Mutational analysis of a minibinder against a gammaproteobacterial DNA polymerase

The starting design is a 72-residue, three-helix minibinder, modelled with its third helix lying against a DNA-directed DNA polymerase from Gammaproteobacteria. The target sequence may represent one domain of the enzyme. All structures and outcomes are computed predictions, unconfirmed by experiment.

Target sequence: MNNPHWAQCHFVVVDVEGNGQSPQEIIELAIVPISDKQIGRPRSWLIRPQKSVTERATQIHGISDGDLSGSPSHEEVADDIRMELGTSIVVGHNVSIDTQLMRRQLGDWHPTAILDTLKLARYVRPGQGSYSLDALISAYNLKIDPSQRHRASGDAMVTAELFLALAIELDQNSQLDLLALAQIAGSSEDPYIQSQQRSLF

Starting design: MESKDKEFIMEELRLMLEEAEKYLKKHPSPKLERLYKRIQYALKNPDKYDYSQLVFYYYMMEAAIKEAEKKQ

Co-folded model of the target and the binder:
Amino acid sequence: MNNPHWAQCHFVVVDVEGNGQSPQEIIELAIVPISDKQIGRPRSWLIRPQKSVTERATQIHGISDGDLSGSPSHEEVADDIRMELGTSIVVGHNVSIDTQLMRRQLGDWHPTAILDTLKLARYVRPGQGSYSLDALISAYNLKIDPSQRHRASGDAMVTAELFLALAIELDQNSQLDLLALAQIAGSSEDPYIQSQQRSLF
Amino acid sequence: MESKDKEFIMEELRLMLEEAEKYLKKHPSPKLERLYKRIQYALKNPDKYDYSQLVFYYYMMEAAIKEAEKKQ
């Protein structure tokens, strides 16, 4: 019985944008599937919040209350979103923020694992000055339309490309299994995925 | 072939859940309990998981139990 090679697994890259309130409410969510190292068709939702979008949030992502007036509530789309997530491995950049919001508003879903490209990048490129998405886009020369930065679909797509670039760079000997990847990149928000100290690798 | 392999890994997971349960009765661990519950869900919903996901859970639980035992 062999640990599965990471590339044999199905991943869903997620990103959310919030209304800027405390607590945050999801106003945009995107899902980008990955199978066999191939990025699949993205899905995204605009979601009408109970509380308005703050000016500060709109300055970041460009989404206003007017953009959301015809959008469904989180309750109306939760089943569709959970279906797109399935039991797939969740990936995101600094992903615990996203998954905490998703659990609060979408209810339980059952990801096999939750992986953080920020943690993965710290392992693959120690000494990188910043592990922000912007810094890593520059470091890997990833392409994104600037108008799509801070939108869930744009950020999810470039995070998917970042994930593949990092995993491929880590997997130089074609022996990277899913357990090793999860021990390196496992989200601290997911208490069943051990945040591995690197002393054992 | 995959169905036979899947039944094998599911039985191995059931045995590991028994081991984890014995540990949890002596040493409460919220993290191990959550992993226990997630694997239990997978065993109750096998059609939602493929062989690779179940093999991953096997090694996750093995590592989690070993880590918990090391704290002795």

On the binder's helix 3, Phe56 rests against target Thr112, Ala113, Leu178, Leu179 and Ala182, and Gln53 hydrogen-bonds to target Thr87 and Thr112. Binder Ser52, Val55, Tyr58 and Tyr59 meet the target's N-terminal loop. From helix 2, Tyr41 reaches target His110 and Arg38 forms a salt bridge with target Asp190. Each variant is built from and compared with the reference, the best design so far. All mutations are in the binder.

1. Tyr57→Asp replaces a helix 3 ring that lies against target Thr112. Against the reference, the variant loses on predicted affinity and is dropped. Asp57 only grazes Thr112, and binder Arg38 moves its hydrogen bond from the backbone of target Pro111 to that of Thr112. A short, charged side chain probably covers this surface less well than a larger, mostly nonpolar one.

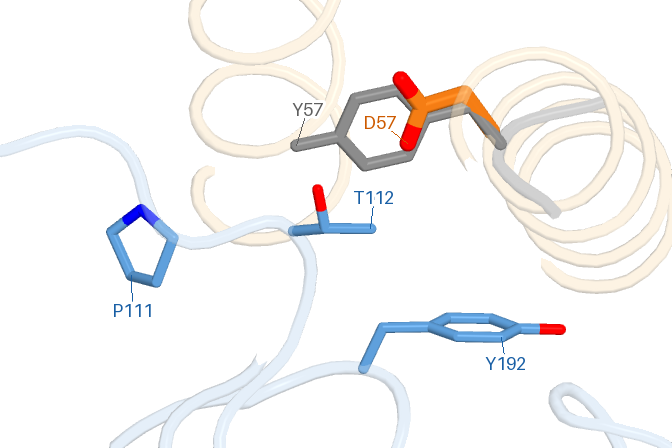
Tyr57→Asp near target Pro111, Thr112 and Tyr192, with the old side chain gray, the new one orange and the target's residues blue. These views use one predicted model apiece and draw its polar contacts as dashes; the text goes by what most predictions agree on, which may be fewer bonds.

2. Tyr41→Arg changes the helix 2 residue that rests on target His110. There is reason to expect that it makes binding much weaker, and the reference stands. The variant cannot be placed reliably on the target, so its contacts are unknown. A flat aromatic ring may suit the histidine in a way that a flexible, charged chain does not.

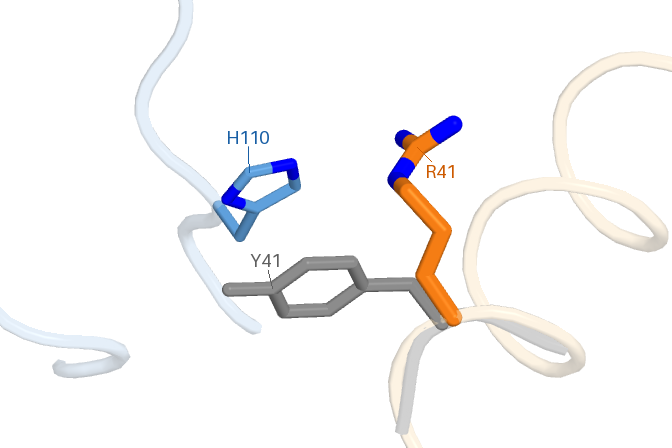
Tyr41→Arg beside target His110, with the variant laid onto the reference pose.

3. Arg38→Val and Phe56→Ile are made together. In helix 2, Arg38 pairs with target Asp190, hydrogen-bonds to the Pro111 backbone and touches Pro111 and Tyr192, though it lies near the like charge of target Arg103. Phe56 covers the largely nonpolar target patch around Leu178 and Leu179. The prediction is sharply reduced binding, and neither mutation is kept. No dependable binding geometry emerges. Losing the salt bridge, the ring or both could be responsible.

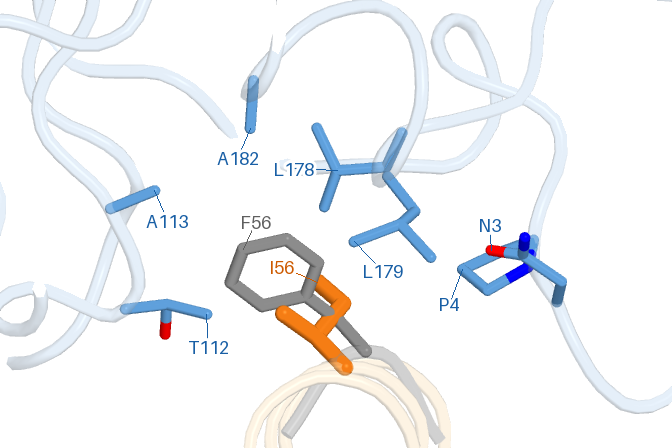
Phe56→Ile among target Asn3, Pro4, Thr112, Ala113, Leu178, Leu179 and Ala182.

4. Phe56→Ala, alone, cuts the side chain on that same patch down to a methyl group. The binder's modelled hold on the target is far looser, so Phe56 stays. The complex has no well-defined arrangement. The ring, which spans from target Thr112 and Ala113 to the helix bearing Leu178, Leu179 and Ala182, probably serves as a hydrophobic anchor.

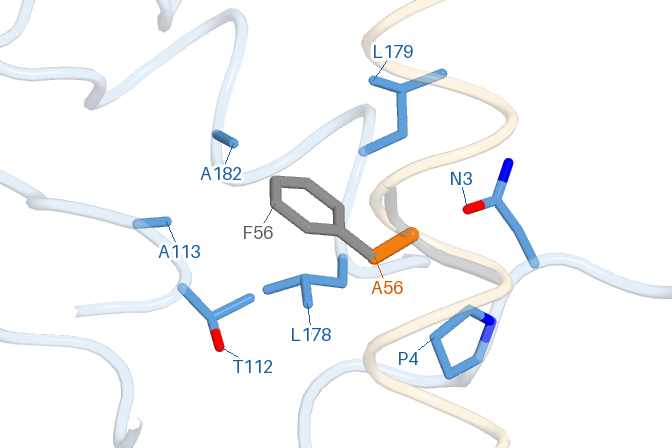
Phe56→Ala laid onto the reference pose, with target Asn3, Pro4, Thr112, Ala113, Leu178, Leu179 and Ala182.

5. Pro30→Arg alters a position early in helix 2 that has no persistent contact with the target. Engineered into the reference, the mutation is predicted to tighten binding, and the variant becomes the new reference. Arg30 also makes no lasting contact, and binder Arg38 loses its hydrogen bond to the target Pro111 backbone. The contacts do not explain the gain, though an effect on the helix or on overall charge is possible.

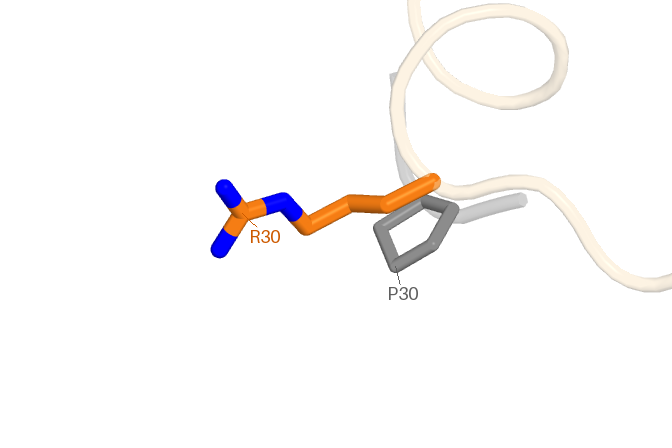
Pro30→Arg, with no target residue close enough to be drawn.

6. Asp5→Glu, in the binder's opening loop, is combined with Glu21→Arg in helix 1. Neither original residue engages the target consistently. The variant loses heavily to the reference on computed affinity and is discarded. Its position on the target is uncertain, and contacts offer no explanation. The charge reversal might disturb the binder's own electrostatics, but the two mutations cannot be separated.

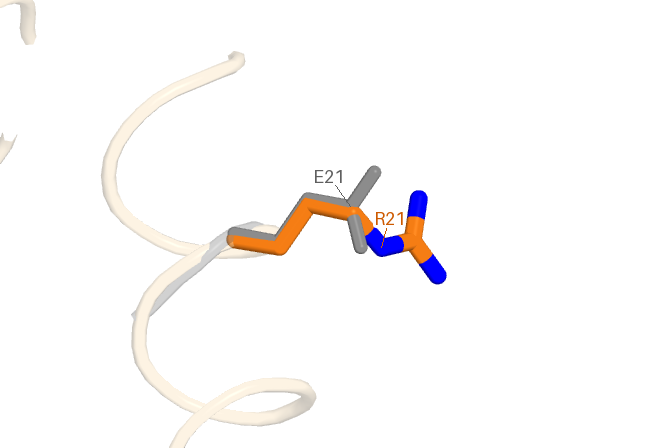
Glu21→Arg laid onto the reference pose, with no target residue near enough to show.

7. Lys6→Met in helix 1 accompanies Met60→Tyr and Ala63→Trp in helix 3. Lys6 has no regular target partner, Met60 lies against target Leu179 and Ile193, and Ala63 just brushes target Gln196. Binding is expected to be stronger, and all three mutations enter the reference. Tyr60 keeps the methionine's contacts and adds packing and a hydrogen bond with target Asp190. Trp63 reaches target Gln183, Tyr192 and Ile193, binder Tyr59 gains packing against target Met1, and Met6 remains unengaged. Wider coverage by the two aromatic side chains is a plausible cause, although no mutation is tested alone.

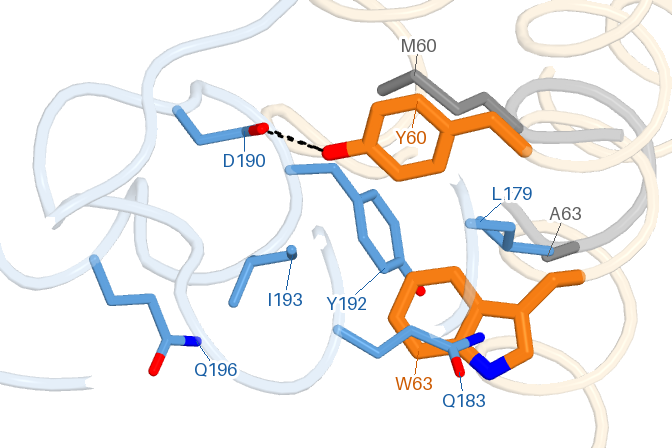
Met60→Tyr and Ala63→Trp with target Leu179, Gln183, Asp190, Tyr192, Ile193 and Gln196.

8. Lys31→Arg in helix 2 is joined by Tyr58→Gln and Ala64→Ser in helix 3. In the reference, Lys31 and Ala64 touch target Tyr192, Ala64 also hydrogen-bonds to it through its own backbone, and Tyr58 rests on target Met1. The calculation points to reduced binding, and the reference is unchanged. None of the new residues holds a contact, and the binder shifts. Its Arg38 gains a salt bridge with target Glu189 but nears target Arg103 and loses a hydrogen bond to the Thr112 backbone. Lost packing at Met1 and Tyr192 may contribute.

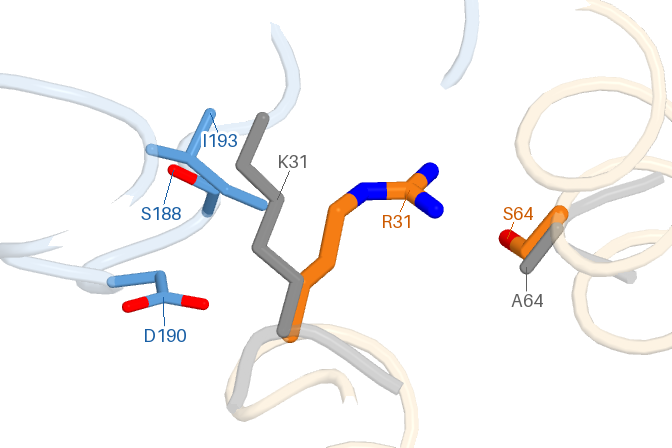
Lys31→Arg and Ala64→Ser near target Ser188, Asp190 and Ile193, with the old binder laid onto the new pose.

9. Gln53→Asp replaces the helix 3 amide that hydrogen-bonds to target Thr87, Thr112 and the Thr87 backbone. The predicted hold on the target is much looser, and Gln53 is retained. No trustworthy placement is found. Aspartate is shorter, is charged and cannot donate hydrogen bonds from its side chain, so it probably fails to bridge the threonines.

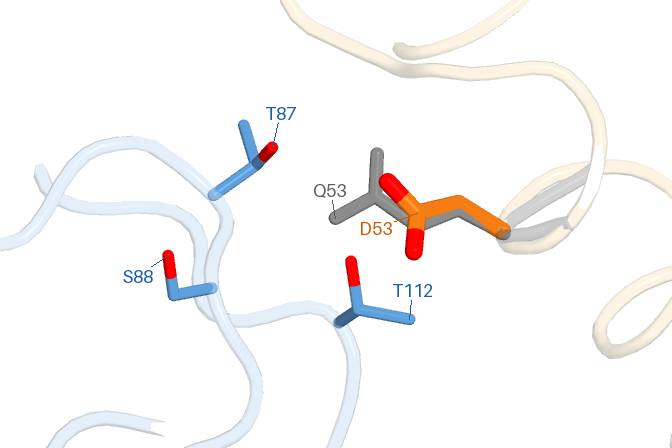
Gln53→Asp laid onto the reference pose, with target Thr87, Ser88 and Thr112.

10. Tyr41→Thr and Tyr59→Ser exchange two rings for small hydroxyl-bearing side chains. Tyr41 contacts target His110, while Tyr59 lies along target Met1, Asn2 and Asn3 and hydrogen-bonds to the Met1 backbone. Built into the reference, the pair greatly loosens modelled binding and is not carried forward. The binding mode is unresolved. Lost aromatic surface is a likely cause, consistent with variant 2, but each position's share is unknown.

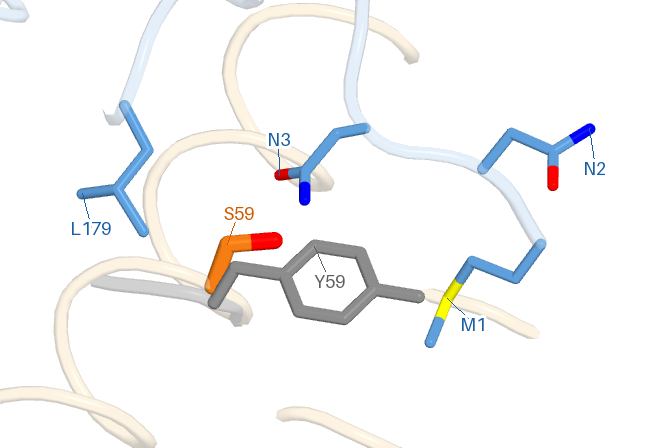
Tyr59→Ser laid onto the reference pose, with target Met1, Asn2, Asn3 and Leu179.

11. Lys31→Thr and Tyr59→Leu change residues that meet target Tyr192 and the target's first three residues, respectively. The variant falls behind the reference on predicted affinity and is set aside. Thr31 touches target Pro191 as well as Tyr192, whereas Leu59 retains only target Asn3. Binder Val55 loses target Pro4, and binder Tyr57 loses a hydrogen bond to the target Thr112 backbone. Thinner coverage of the N-terminal loop may explain the result, though Thr31 could also contribute.

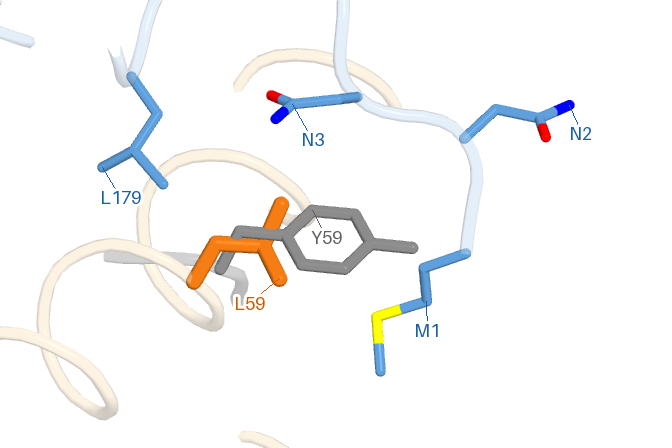
Tyr59→Leu with target Met1, Asn2, Asn3 and Leu179.

12. Leu32→Arg, Tyr49→His and Glu67→Tyr fall in helix 2, the following loop and helix 3. Leu32 and Glu67 only skim target Tyr192, and Tyr49 leans on target Thr87. Much weaker binding is expected, and the reference stands. His49 still meets Thr87, Tyr67 grazes target Ser195, and Arg32 has no stable partner. The binder moves, gaining hydrogen bonds to the target backbone at Ser188 and Glu189 but losing those at Thr112. A charge in place of Leu32 may upset packing between the binder's helices, although this variant does not isolate it.

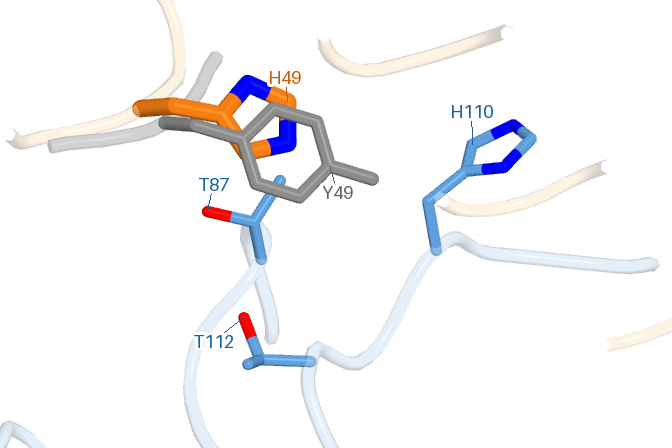
Tyr49→His with target Thr87, His110 and Thr112.

13. Phe8→Glu in helix 1 is paired with Ser52→Asn in helix 3. Phe8 touches target Met1, and Ser52 touches target Pro4. The prediction is enhanced binding, and both mutations join the reference. Glu8 gives up the Met1 contact, while Asn52 stays against Pro4. These contacts do not account for the improvement, and neither mutation can be credited alone.

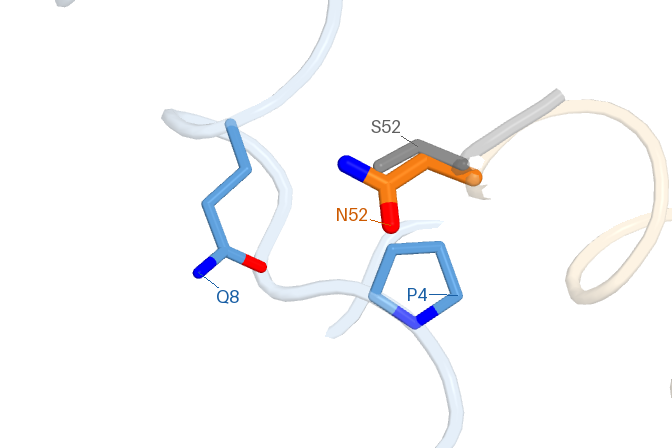
Ser52→Asn with target Pro4 and Gln8.

14. Tyr58→Phe removes the hydroxyl from a helix 3 ring that rests on target Met1. The computed hold is neither appreciably tighter nor looser, so the reference keeps Tyr58. Phe58 makes the same contact, suggesting that the ring is sufficient against the nonpolar methionine.

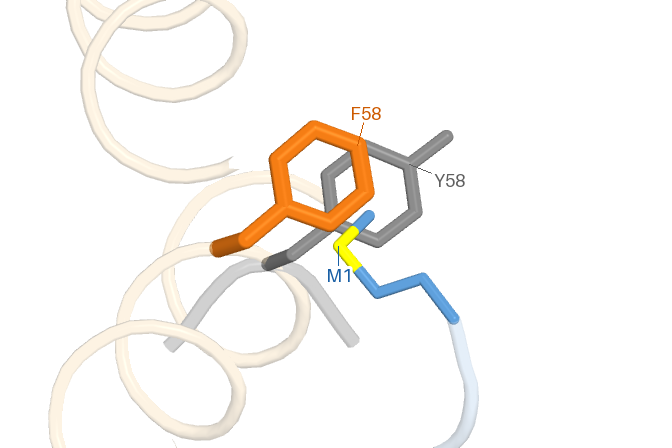
Tyr58→Phe beside target Met1.

15. Tyr59→Phe makes the same change at the next ring, which lines target Met1, Asn2 and Asn3 and hydrogen-bonds to the Met1 backbone. Introduced into the reference, the mutation is predicted to preserve binding, and it is not adopted. Phe59 loses the hydrogen bond but keeps the packing. The ring therefore appears to matter more than its hydroxyl.

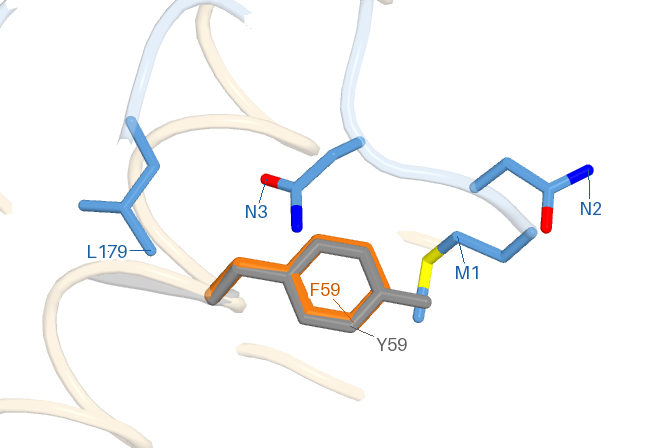
Tyr59→Phe with target Met1, Asn2, Asn3 and Leu179.

16. Lys48→Leu, in the loop before helix 3, is combined with Tyr57→Leu. The Lys48 backbone hydrogen-bonds to target Thr87, while Tyr57 lies against target Thr112 and bonds to its backbone. The variant roughly ties on predicted affinity, leaving the reference in place. Leu48 keeps its bond, which needs no particular side chain, and Leu57 keeps the packing without the hydrogen bond. Together with variant 1, this suggests that position 57 mainly needs nonpolar bulk.

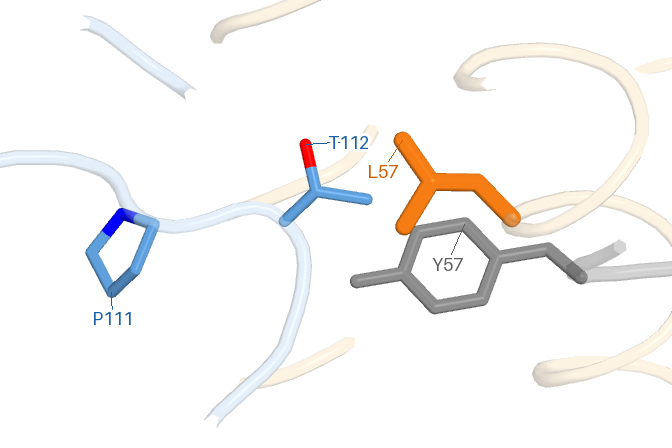
Tyr57→Leu with target Pro111 and Thr112.

17. Leu32→Ala is made together with Tyr59→Phe. Leu32, in helix 2, has no sustained target contact in this reference, and Tyr59 lines the target's N-terminal loop. There is reason to expect far weaker binding, and the variant is dropped. The binder slides, its Lys48 and Tyr49 leaving target Thr87 for His110, and Phe59 touches only target Asn2. Because Tyr59→Phe alone is neutral, the loss points to Leu32→Ala, by itself or in combination. The leucine probably supports the binder's own fold, which would also fit variant 12.

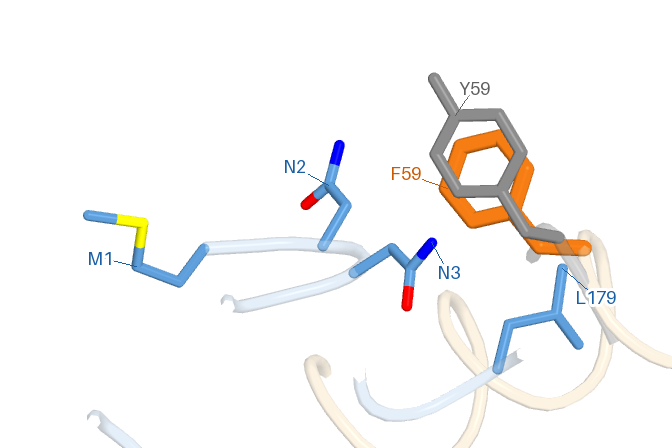
Tyr59→Phe in this variant, with target Met1, Asn2, Asn3 and Leu179.

18. Tyr57→Phe, Glu62→Arg and Glu67→Lys all lie in helix 3. Tyr57 contacts target Thr112 and bonds to its backbone, while neither glutamate regularly meets the target. The prediction is essentially unchanged binding, and the reference is retained. Phe57 keeps the packing without the hydrogen bond, binder Arg38 also comes against Thr112, and Arg62 and Lys67 find no partner. The hydroxyl again seems dispensable, and the charge reversals are probably tolerated because they fall outside the contact surface.

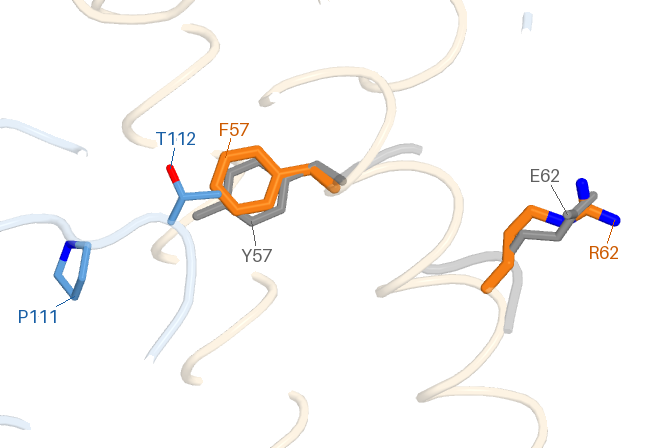
Tyr57→Phe and Glu62→Arg with target Pro111 and Thr112.

The best design overall is variant 13, which carries Lys6→Met, Phe8→Glu, Pro30→Arg, Ser52→Asn, Met60→Tyr and Ala63→Trp. It is predicted to bind far better than the starting design, and its interface is modelled with confidence.

Final design: MESKDMEEIMEELRLMLEEAEKYLKKHPSRKLERLYKRIQYALKNPDKYDYNQLVFYYYYMEWAIKEAEKKQ

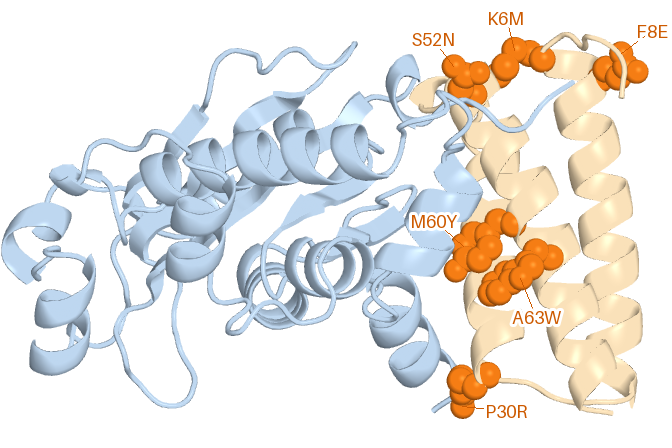
The whole final complex, with the target pale blue, the binder pale orange and the side chains that differ from the start as orange spheres.

For this target, the predictions favor an interface carried by binder helix 3. Phe56 supplies a large hydrophobic ring for the patch around target Leu178 and Leu179, and Gln53 supplies a neutral amide between target Thr87 and Thr112. Binder positions 58 and 59 suit aromatic rings against the target's N-terminal loop, with tyrosine or phenylalanine serving at either one. Position 57 accepts tyrosine, phenylalanine or leucine. Large aromatics at 60 and 63, introduced alongside Met6, accompany a predicted gain and rest on target Leu179 and Gln183 in the final complex. On helix 2, the favored design keeps Tyr41 against target His110 and Arg38 paired with target Asp190, although Arg38 is never changed alone.

The predictions disfavor aspartate at binder position 53 or 57, arginine at 41 and a small side chain at 56. Combinations that remove the ring at 58 or 59 also fare worse. Positions with little or no target contact need care as well: Pro30→Arg improves predicted binding, whereas variants that replace Leu32, or change Asp5 and Glu21 together, lower it sharply.